Engineer: The target is the Co2+/Mg2+ efflux protein ApaG from Marinagarivorans algicola.

Target sequence: MSDPTSAKDETTALSQAVTVSVQTRFLAEQSQPRANRFVYSYEITISNNSLVPVQLLHRHWLITEEADAPHPPSTQKVDGPGVIGQQPVIQPQQHYRYASGAVITTPIGTMTGHYDMQTLEGLSFKVSIPTFALIQAHKLH

Starting nanobody: DVQLQESGGGLVQAGGSLRLSCAASGSDIRFFTTGWWRQAPGKEREFVARITIGGNIELADSVKGRFTISIDSAENTLALQMNRLKPEDTAVYYCFADLLRDYWGQGTQVTVSS

In silico complex, binder last:
């Protein structure tokens, strides 16, 4: 049996070596602000800076919408297998990029979450997704 | 809840054409990344075509130049026009939609005879 501390060190190292960056864009043509519909795309880049192939198995999202009276703040969770219908294997020193979207009912929200990942030999680990805002660029000021 | 229903599959001779449709209910299909996947007997499901939420079209290399994907907003449907069909295009074709959650249709069979 391997040392439990050694296994924890391996998963921690993997979780730190697989990094996630996100870019968002407000989709004005798909949005209807007067009907409380704000649509954003997000483009995710997952970089495998480890020495082993890793496979993305599940995504876990937490979406928070800020209050916009009379609408209260809200939170929802979304969990599912893969991303955009895929469970990609990301080779060492390579990346995987995909785009998807979110619809919120107030002008401002956030997303955060994680991916469940696994090495091809079956070692499971989590990769955090940095919290990012769903906000129109001109409202950043 | 979003539901997807495919139609338009069938038997066609090699070199022929088919048009698949995917009717969406429960939400406006324009708000999703949508697409088509297929699965031949004994094989893994494979990507065919998609329209991302921002409007970009992506096609698998094996179908470029032969297949066209489009949305009919008035009918709330996603379409796949398949031209110059080959026996290797034989598969069950699945409609797919993604907006945080993913949704799949039940599939429609396409069979291309030589």

Analyst: Every structure and binding effect discussed here is predicted by computation, not measured.

Engineer: Numbering each chain sequentially, the first step changes the binder by R50W+L100D. What happens?

Analyst: Predicted binding is far weaker. Originally, CDR2's R50 rests on target I84, and CDR3's L100 sits among target I63, V78, A102 and M111. The variant cannot be placed reliably. Burying aspartate in that hydrophobic patch is probably costly, though W50 may contribute.

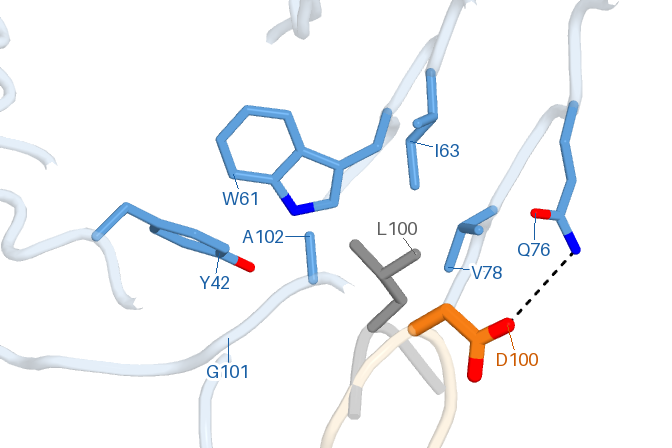
Binder L100D beside target I63, V78 and A102, with the old side chain gray, the new one orange and target residues blue. Dashes in these pictures mark polar contacts in a single prediction; the discussion ignores those that don't recur across predictions.

Engineer: What about T52D+G54L in CDR2?

Analyst: That is predicted to strengthen binding, and becomes the current lead. T52 has no lasting contact and G54 only grazes target R25. Both replacements meet target A99, and L54 also covers target S41. The added packing may outweigh binder I53's lost contacts with target Q30 and G101.

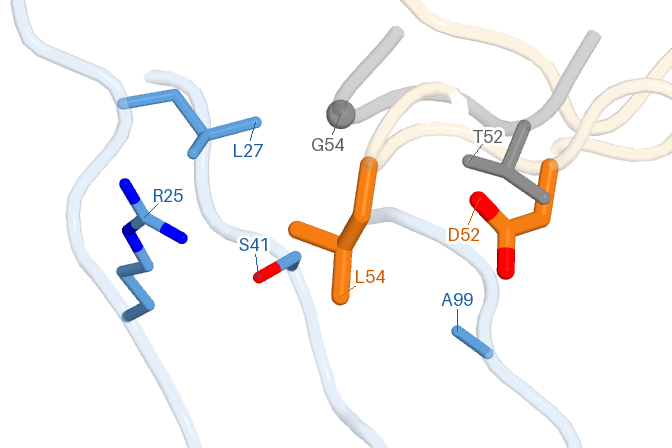
Binder T52D+G54L near target R25, S41 and A99.

Engineer: And I53F+L100I?

Analyst: A large predicted loss. In CDR2, F53 keeps isoleucine's contacts with target L27, S41, A99 and S100, adding G101. I100 trades target M111 for A102 and gains a backbone hydrogen bond to target G101. These contacts don't explain the loss, though side-chain shape may matter.

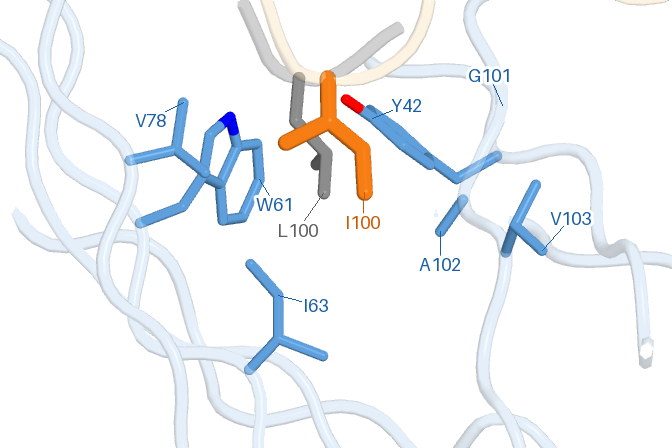
Binder L100I among target W61, I63, V78 and A102.

Engineer: How does I53N+L99S fare?

Analyst: It is predicted to weaken binding greatly. N53 exchanges packing against target A99 and S100 for a hydrogen bond to the S100 backbone. In CDR3, S99 gives up target A102 and V103, while its backbone bonds to target Y42 and S100. Binder R101 also loses its bond to target K77. The new polar contacts may not repay those losses.

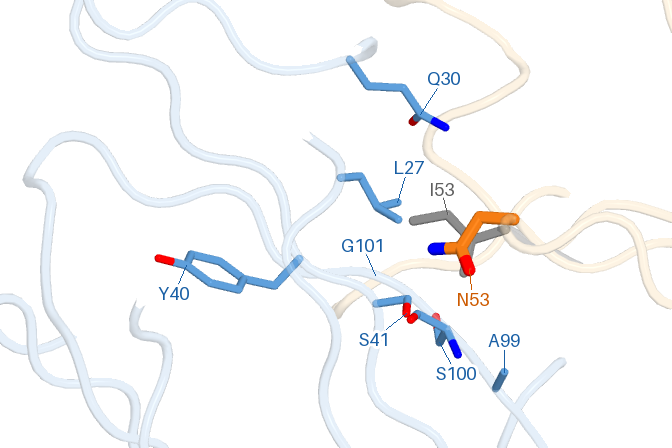
Binder I53N near target L27, S41 and S100.

Engineer: What does F31Q+N56R do?

Analyst: Predicted binding is stronger, so both join the current lead. In CDR2, R56 forms a salt bridge with target E43, where asparagine has no steady partner. In CDR1, F31 lies against target Q30, R37, V39 and V103, a surface Q31 merely brushes. The charge pairing plausibly helps, but neither change is isolated.

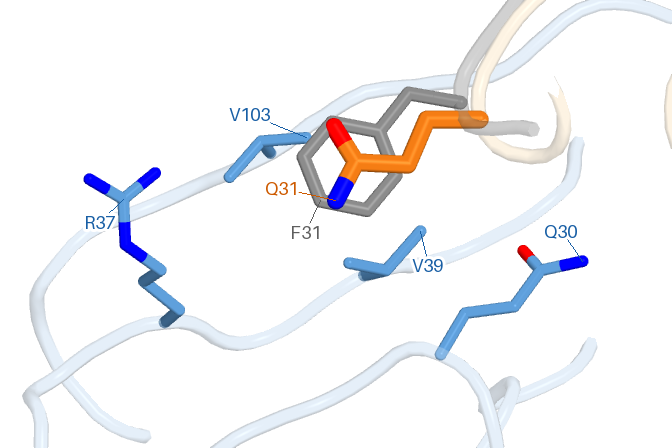
Binder F31Q near target Q30, R37, V39 and V103.

Engineer: And D98N in CDR3?

Analyst: Predicted binding is about the same, and the current lead stays. Asparagine loses the salt bridge to target R59 but keeps the hydrogen bond to target S100, suggesting the charge is dispensable.

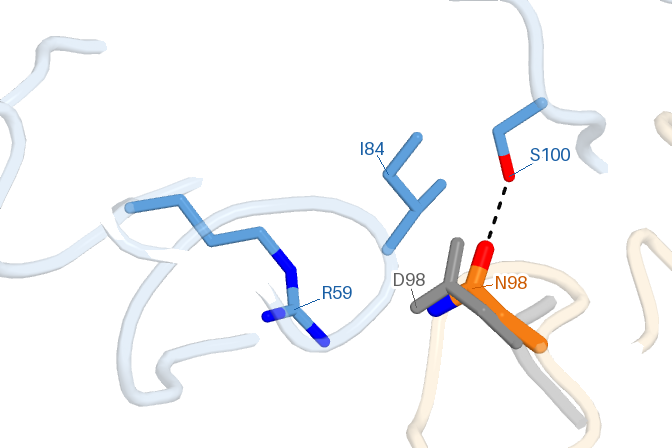
Binder D98N beside target R59, I84 and S100.

Engineer: What comes of I53H+L54Q?

Analyst: Predicted binding is weaker. H53 hydrogen-bonds to the backbone of target S100 and G101, but Q54 only skims target R25 and S41, and binder positions 52, 53 and 54 all lose target A99. This strand surface seems to prefer nonpolar cover.

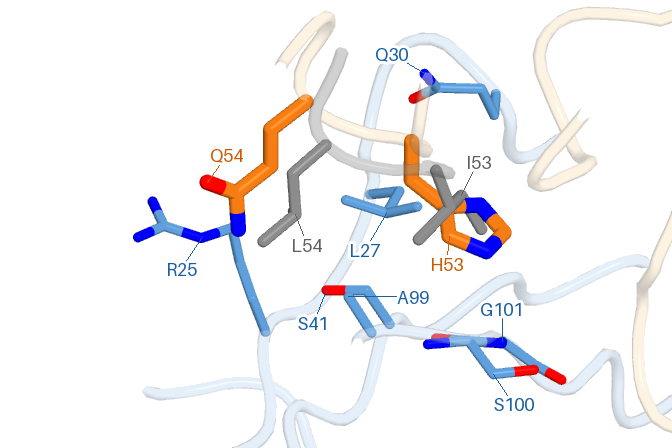
Binder I53H+L54Q near target S41, A99, S100 and G101.

Engineer: How about F96Y in CDR3?

Analyst: There is essentially no predicted difference, so it isn't kept. The ring still lies against target I84 and G85, adding a hydrogen bond to the G85 backbone that may simply replace one with water.

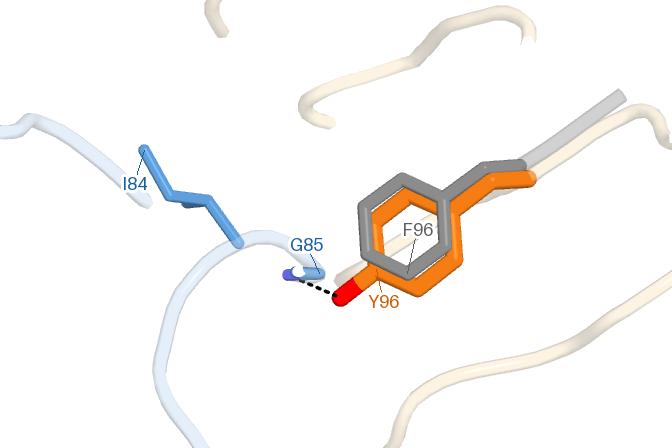
Binder F96Y beside target I84 and G85.

Engineer: And R56T+D98H?

Analyst: This pair is predicted to weaken binding. T56 loses the salt bridge to target E43. H98 rests against target R59 and I84, without aspartate's salt bridge or hydrogen bond to target S100. Since D98N is tolerated, likelier causes are the missing E43 pairing, the lost hydrogen bond or histidine's bulk.

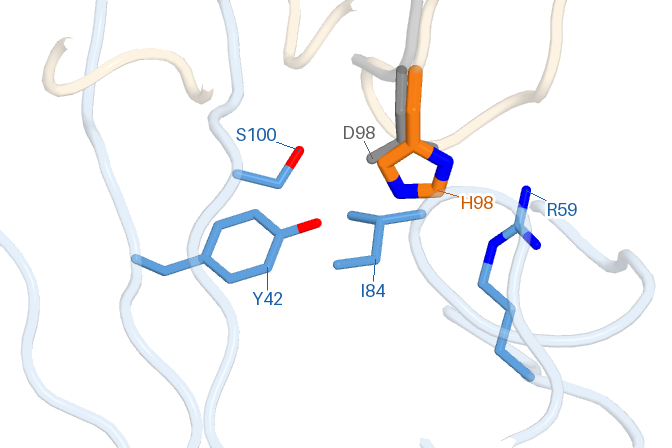
Binder D98H near target R59, I84 and S100.

Engineer: What happens with L54P?

Analyst: A predicted loss. Proline keeps target A99 but loses target S41. Leucine's reach appears useful, though proline could also constrain the loop unfavorably.

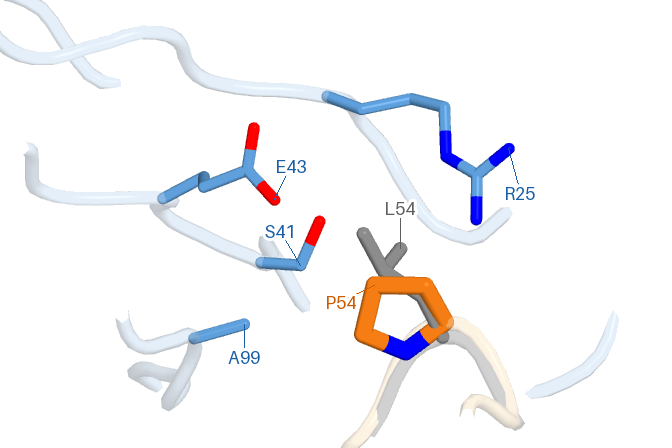
Binder L54P beside target S41 and A99.

Engineer: What about T33W+L54R?

Analyst: Predicted binding comes out weaker. In CDR1, T33 touches target I84 and hydrogen-bonds to the target A99 backbone, whereas W33 lies against target S41, S100 and G101. R54 replaces leucine's packing with a positive charge near target R25. Binder R50, D52 and I53 each lose a contact, though I53 gains target Q30. Crowding and repulsion are both plausible.

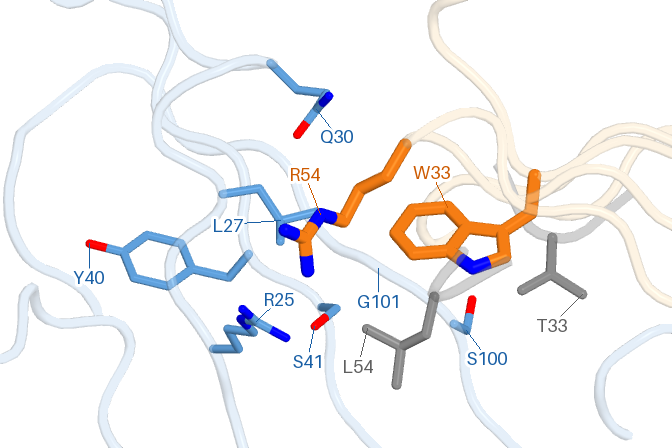
Binder T33W+L54R near target R25, S41, S100 and G101.

Engineer: And R56Y+F96W?

Analyst: The result is a predicted loss. Y56 gives up the salt bridge to target E43, although binder L54 now touches that glutamate. W96 retains target I84 and G85, but binder T33 loses I84. As with R56T, the missing charge is a suspect, confounded by a second change.

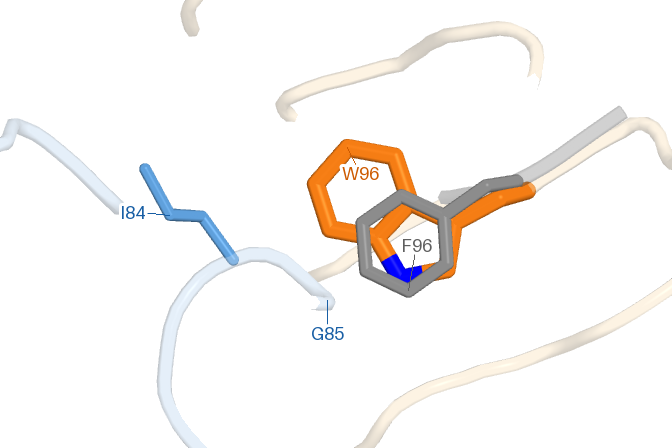
Binder F96W beside target I84 and G85.

Engineer: How does L99Q fare?

Analyst: It brings a predicted gain and enters the current lead. Q99 keeps target G101, gives up A102 and V103, and bonds through its backbone to target Y42 and S100. Binder L100 gains target W61, binder D98 bonds to the target I84 backbone, and binder R30 meets target Q30, while binder D52 loses target A99.

Serine at 99 makes the same direct contacts, so the benefit may come from these surrounding adjustments, and the earlier loss may owe more to I53N.

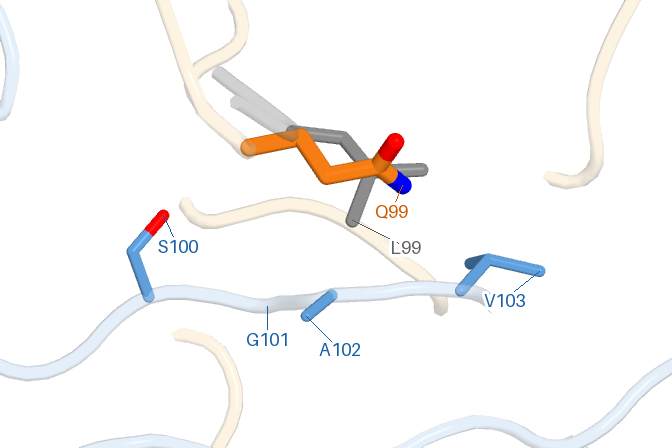
Binder L99Q along target S100, G101, A102 and V103.

Engineer: What about R101L+D102N in CDR3?

Analyst: Predicted binding holds about level, and neither is carried forward. Leucine touches target V78 just as arginine does. N102 hydrogen-bonds to the target G85 backbone, where aspartate only grazes target R59, P81 and G85. Neither charge looks essential.

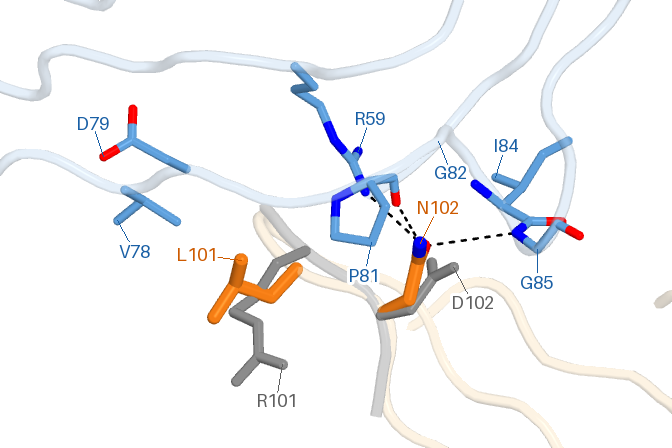
Binder R101L+D102N near target R59, V78 and G85.

Engineer: And L54F+D102S?

Analyst: That is predicted to weaken binding. F54 adds target E43 and A99 to leucine's S41 contact, and S102 bonds to the target G85 backbone as N102 does. Contacts increase, so they don't account for the result.

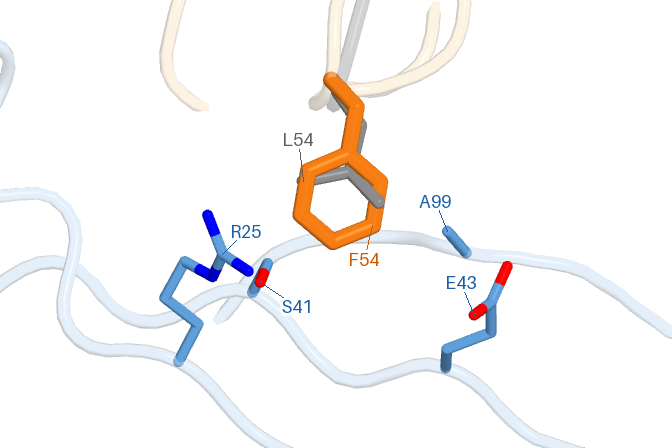
Binder L54F beside target S41, E43 and A99.

Engineer: Which design comes out best overall?

Analyst: The one carrying F31Q+T52D+G54L+N56R+L99Q. Its predicted binding is far stronger than the starting nanobody's, with a confidently modelled interface.

Final sequence: DVQLQESGGGLVQAGGSLRLSCAASGSDIRQFTTGWWRQAPGKEREFVARIDILGRIELADSVKGRFTISIDSAENTLALQMNRLKPEDTAVYYCFADQLRDYWGQGTQVTVSS

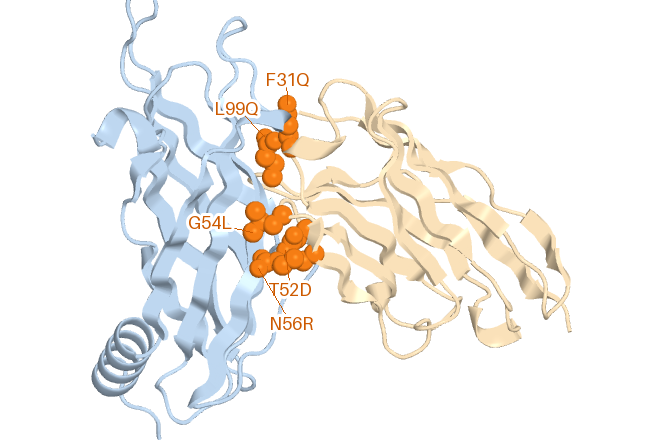
The final complex, with the target pale blue, the binder pale orange and side chains differing from the start as orange spheres.

Engineer: So what does this target want from a binder?

Analyst: In CDR3, the predictions favor leucine at 100 against target W61, I63, V78 and M111, and glutamine at 99, the only gain traced to a single change. Binder position 98 suits aspartate or asparagine, hydrogen-bonded to target S100. Phenylalanine or tyrosine at 96 covers the target's I84 to Q86 loop together with binder T33, R50 and framework W37 and W104.

In CDR2, they favor aliphatic packing from isoleucine at 53 and leucine at 54 across target L27, S41 and A99, with arginine at 56 facing target E43. Much of this rests on paired changes.

They argue against aspartate or isoleucine at 100, polar or aromatic replacements at 53 and 54, proline at 54, a positive charge beside target R25, and bulk at 33. Extra hydrogen bonds or contacts alone do not ensure a predicted gain.